# Fitting a minibinder to a DNA repair methyltransferase

The binder in this run covers a patch of helices and loops where acidic side chains are plentiful, mixed with arginines and some hydrophobic surface. The patch belongs to a methylated-DNA--[protein]-cysteine S-methyltransferase from Pirellulaceae.

Target sequence: MTIQNGVTIKQDSTSFKSVQLETSLGPAEVSWMGEKLSRFAWLPKRAKPKRRSFPEDLTDTQQELLQDIADYAAGIRIDFADVPTDLSHGTPFQQRIWEACQRIPYGEVVTYGELARLAGRPGAARAVGTAMSQNRIPLIIPCHRVISAGNKIGGFTSPQGISLKKQLLDLEAGGPTDFRMPQKSNYRKMPK

Starting binder, 63 residues: MLEDLDEEELLERMEETYEDYREEGRRRNRFAFPFSEEGRRYRKKYKRYRRAWRRLRRRRRRR

Every structure and binding outcome here is computed, and none is measured. A script chooses the mutations and applies each to the best design so far, which is initially the starting binder.

## 1. E to H at position 19

The binder's E19, in helix 1, forms a salt bridge with the target's R77. Histidine yields a binder predicted to grip about as firmly as the start, so the start stays. H19 makes no lasting contact, which suggests the bridge is dispensable here, perhaps because the binder's E15 also pairs with R77.

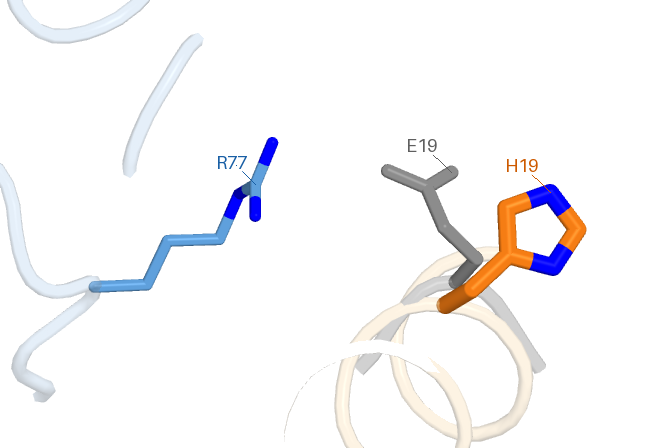
E to H at position 19 near the target's R77, with the old side chain gray, the new one orange and target residues blue. In every panel, a dashed line is a polar contact in that particular model; the description keeps to bonds found in a majority of the models.

## 2. M to L at position 14

The binder's M14, also in helix 1, only grazes the target's I76. The leucine variant's predicted affinity comes out behind, and it is dropped. L14 has no steady contact, and the binder's R22 slips off the target's P105. Branched leucine may fit less well than flexible methionine, but the contacts offer little explanation.

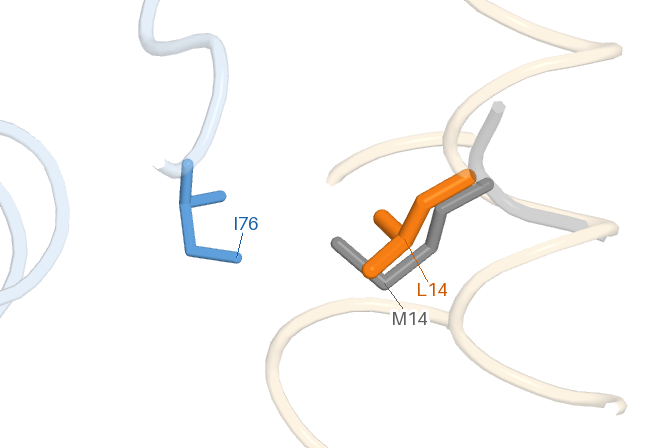
M to L at position 14, beside the target's I76.

## 3. R to Q at position 43

From helix 3, the binder's R43 forms salt bridges with the target's D79 and D82. With glutamine, the variant binds more weakly in the model and is set aside. Q43 merely brushes D82. The binder's K47 picks up a bridge to D82, but that apparently cannot replace arginine's charge and reach across this acidic loop.

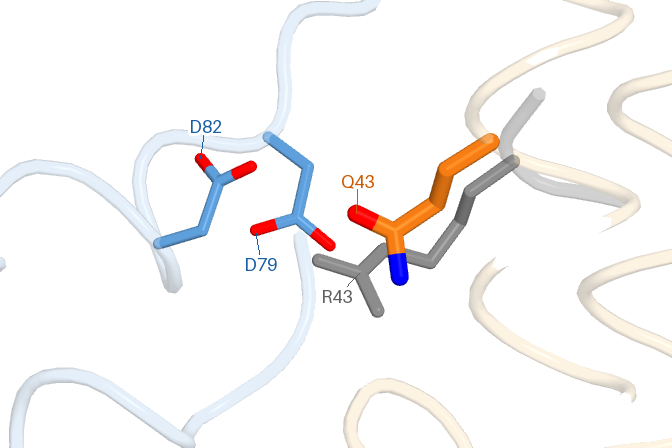
R to Q at position 43, with the target's D79 and D82.

## 4. E to V at position 19

The binder's E19, partner of the target's R77, now becomes a small hydrophobic residue. Predicted binding is roughly preserved, and the start stays. Like histidine, V19 holds no steady contact, further evidence that the starting design can spare this charge.

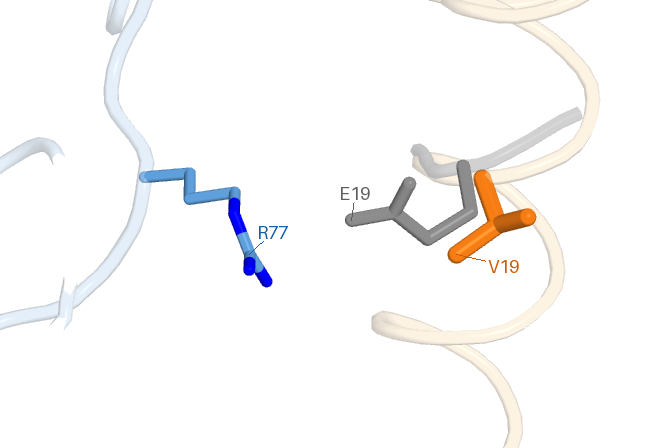
E to V at position 19, near the target's R77.

## 5. S to T at position 36

The binder's S36 sits in a loop and has no persistent contact with the target. With threonine, the computed verdict is essentially no change, so serine remains. T36 makes no contact either, and its extra methyl group probably has nothing on the target to meet.

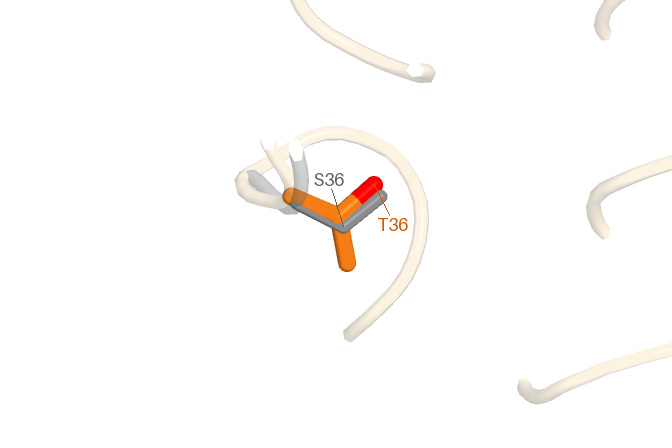
S to T at position 36, with no target residue close enough to draw.

## 6. R to K at position 51

The binder's R51, in helix 3, pairs with the target's E64. Lysine gives a binder expected to hold on about as firmly, and the start remains the best design so far. K51 keeps the salt bridge, while the binder's K47 also reaches E64 and its M14 settles against the target's I76. Either positive side chain seems to serve here.

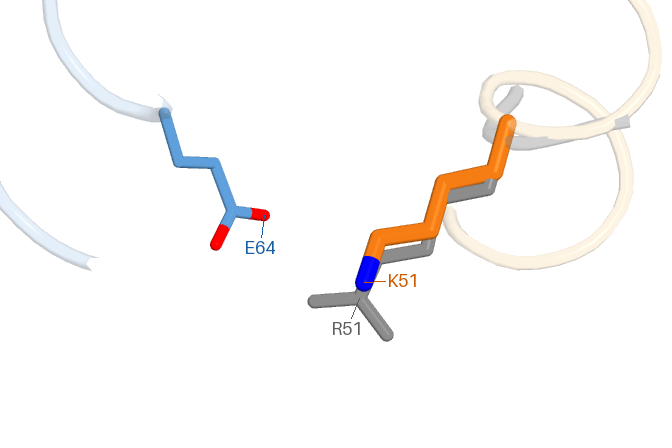
R to K at position 51, with the target's E64.

## 7. R to G at position 30

In helix 2, the binder's R30 lies against the target's E108 and forms a salt bridge with it. The glycine variant's predicted affinity falls far behind, and it is discarded. The model finds no reliable placement for this binder. Glycine removes the charge and tends to loosen helices, and either effect could be responsible.

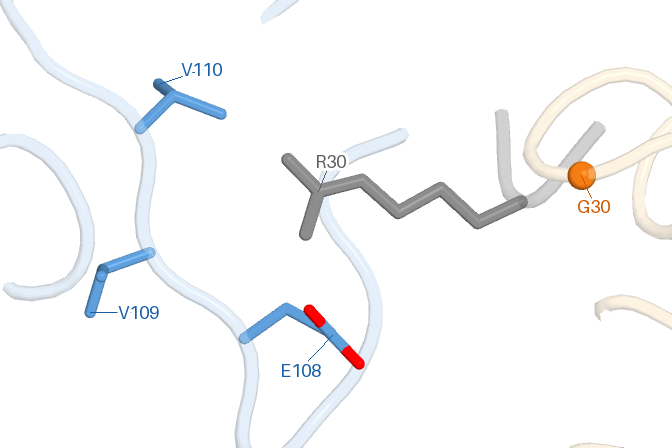
R to G at position 30, with the variant laid onto the earlier pose beside the target's E108, V109 and V110.

## 8. E to I at position 15

The binder's E15, in helix 1, forms a salt bridge with the target's R77. The isoleucine variant and the start are predicted to bind about equally, so the start stays. I15 only skims R77. With the binder's E19 still available, this glutamate also looks individually expendable.

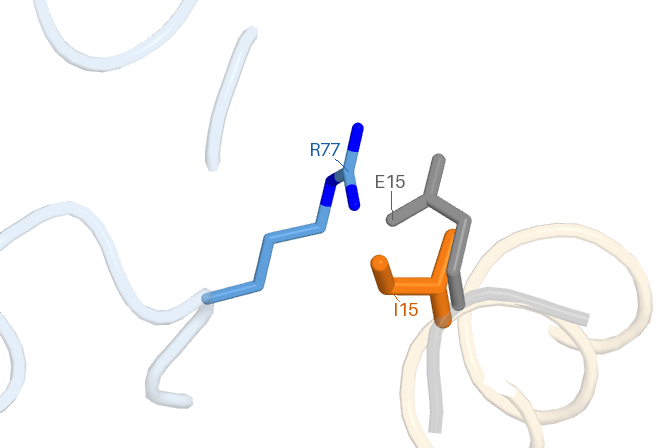
E to I at position 15, near the target's R77.

## 9. Y to F at position 49

The binder's Y49, in helix 3, has no steady contact with the target. Modelled binding is about the same with phenylalanine, and the mutation is not kept. F49 stays uninvolved, so the hydroxyl appears unimportant. The binder's R22 again leaves the target's P105, suggesting that this loss alone does not explain step 2.

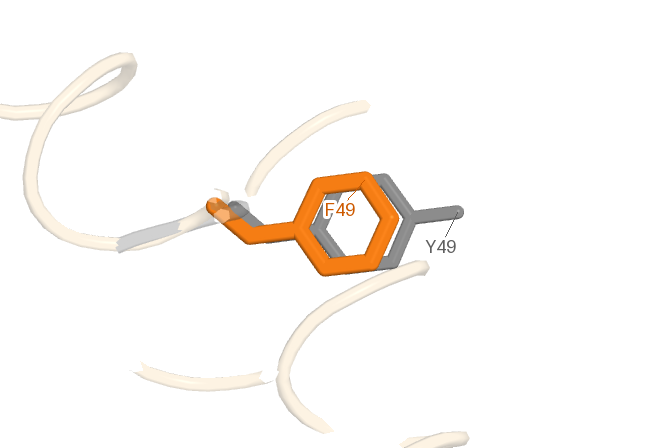
Y to F at position 49, with no target residue near enough to show.

## 10. K to N at position 47

The binder's K47, in helix 3, lightly touches the target's D82. Asparagine is predicted to impair binding, so lysine stays. N47 loses contact, and the interface rearranges. The binder's R26 and R50 gain bridges to the target's E108 and D71, but its W53 leaves D71 and its R22 moves from P105 toward the like-charged R77. A positive charge near D82 may matter even without close contact.

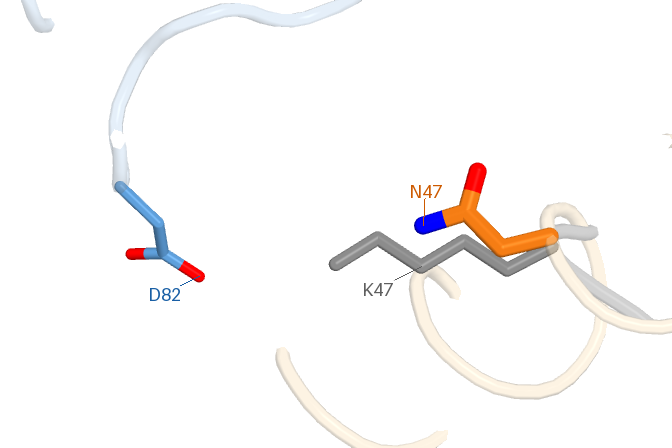
K to N at position 47, with the target's D82.

## 11. F to T at position 35

The binder's F35, in helix 2, rests against the target's A81 and R103. Threonine yields a binder predicted to grip more firmly, and it becomes the best design so far.

T35 sits against A81 and D82. The binder's R40 and R50 gain salt bridges to the target's D82 and D71, and its R22 hydrogen-bonds to the backbone of the target's Y106, although its W53 loses touch with D71. A smaller, polar side chain plausibly suits this acidic edge and lets the binder settle differently.

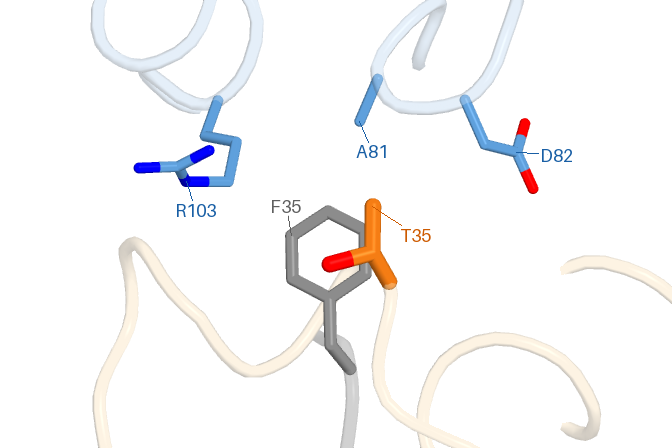
F to T at position 35, with the target's A81, D82 and R103.

## 12. R to F at position 22

In the T35 design, helix 1's R22 pairs with the target's E108 and hydrogen-bonds to the Y106 backbone. With phenylalanine, computed affinity comes out far behind, so arginine stays. F22 lies against the target's P105 and Y106, and the binder's Y18 gains contacts with I78 and D79. However, the binder's T35 leaves A81 and D82, and its R40 loses D82. Ring contacts seem a poor substitute for arginine's polar bonds.

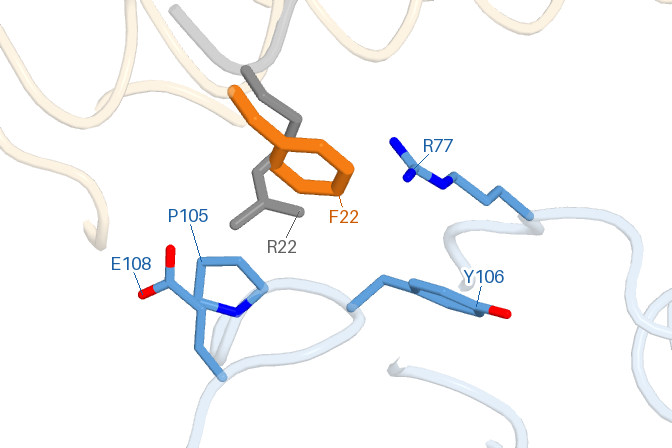
R to F at position 22, among the target's R77, P105, Y106 and E108.

## 13. Y to K at position 46

The binder's Y46, in helix 3, leans on the target's R77 and hydrogen-bonds to its backbone. The lysine variant is predicted to bind far more weakly and is dropped. No trustworthy pose emerges. Lysine lacks the ring and hydroxyl, and would bring positive charge near R77, so tyrosine is probably an anchor.

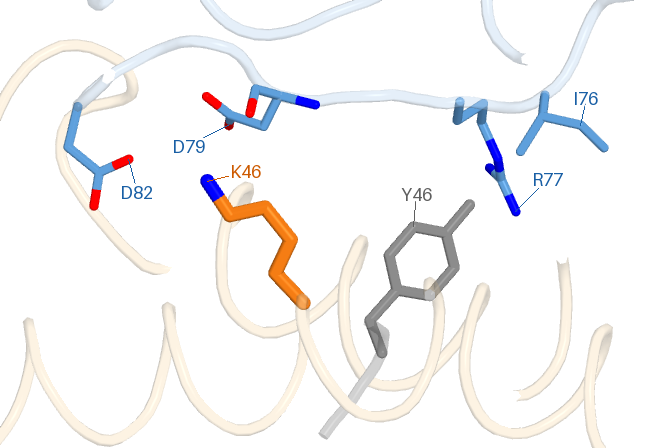
Y to K at position 46, with the variant laid onto the earlier pose near the target's I76, R77, D79 and D82.

## 14. P to A at position 34

The binder's P34, in helix 2, makes only glancing contact with the target's D79, A81 and R103. Alanine enhances predicted binding, and the best design so far now carries both A34 and T35.

A34 nestles against R103, while the binder's Y18 gains hydrogen bonds to the target's D79 and the Y106 backbone. In exchange, the binder's Y21 loses its bond to D79, and its R30 and F31 ease away from E108 and P105, respectively. Removing proline's backbone constraint may let the helix seat more comfortably.

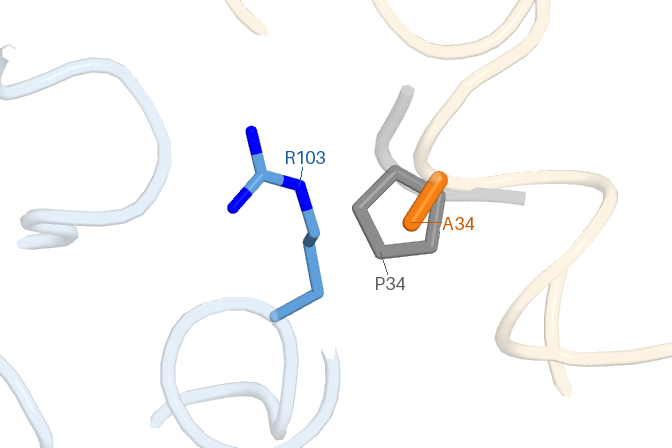
P to A at position 34 beside the target's R103, with the old binder laid onto the new pose.

## 15. E to Y at position 19

In the A34 and T35 design, the binder's E19 still pairs with the target's R77. With tyrosine, the prediction is a severe impairment, so glutamate stays. Y19 finds no stable contact. The binder's E15 bridges to R77, but its R22 loses the target's Y106 backbone and its Y46 loses D79.

Histidine and valine were tolerated earlier, so lost charge is an incomplete explanation. Tyrosine's bulk may disturb the fit, or the revised design may depend more on E19.

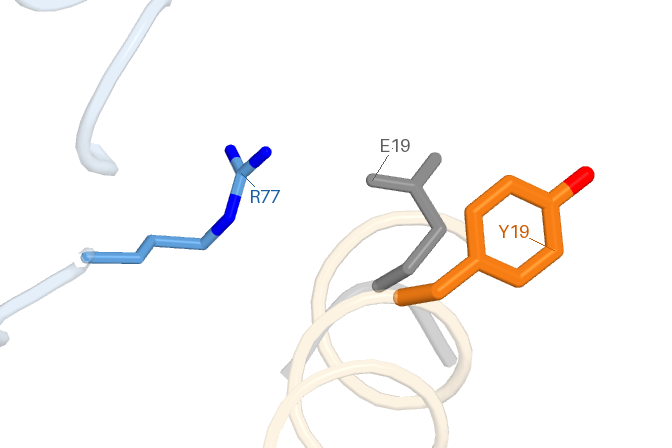
E to Y at position 19, near the target's R77.

## 16. Y to F at position 18

The binder's Y18, in helix 1, lies against the target's R77, D79 and Y106, hydrogen-bonding to D79 and the Y106 backbone. Phenylalanine yields a far weaker predicted grip and is not kept. F18 still touches R77 and Y106, but the hydrogen bonds vanish. The binder's R22 also leaves P105 and Y106, while its T35 gains contact with R103. Since only a hydroxyl is removed, that group likely helps organize this region.

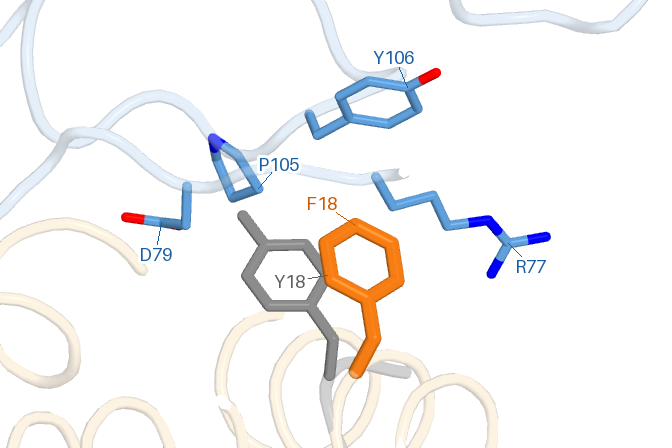
Y to F at position 18, with the target's R77, D79, P105 and Y106.

## What this target wants

The best design overall comes from step 14. It carries F to T at position 35 and P to A at position 34, and is predicted to bind better than the start, with a confidently modelled interface.

Final binder: MLEDLDEEELLERMEETYEDYREEGRRRNRFAFATSEEGRRYRKKYKRYRRAWRRLRRRRRRR

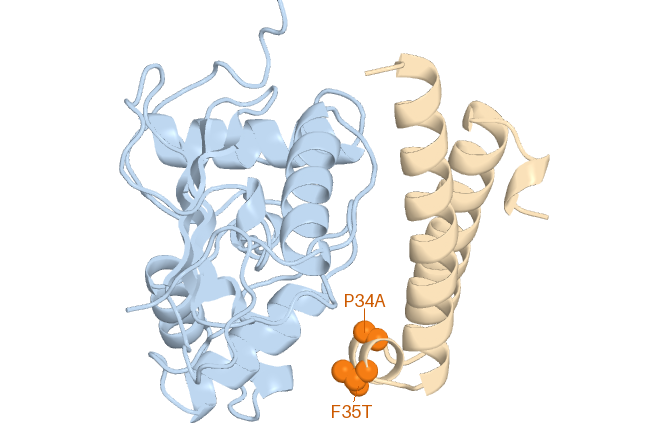
The final complex, with the target pale blue, the binder pale orange and the side chains that differ from the start as orange spheres.

The predictions favor tyrosines at binder positions 18 and 46, where rings and hydrogen bonds engage the target's R77 to D79 loop. They favor arginines at 22 and 30 facing the target's E108, and positive side chains at 43 and 47 near D82. At 51, arginine or lysine serves the target's E64. In helix 2, alanine at 34 and threonine at 35 are preferred to proline and phenylalanine.

The binder's F31 meets the target's A100, I104, V110 and L118, its W53 covers I76, and its R50, R54 and R57 face D68 and D71. These look useful but are untested by mutation.

The predictions argue against removing the positive charges at 22, 30, 43 or 47, stripping the hydroxyl from Y18, or placing leucine at 14, tyrosine at 19 or lysine at 46. Positions 15, 36 and 49 tolerate the substitutions tried in the starting design.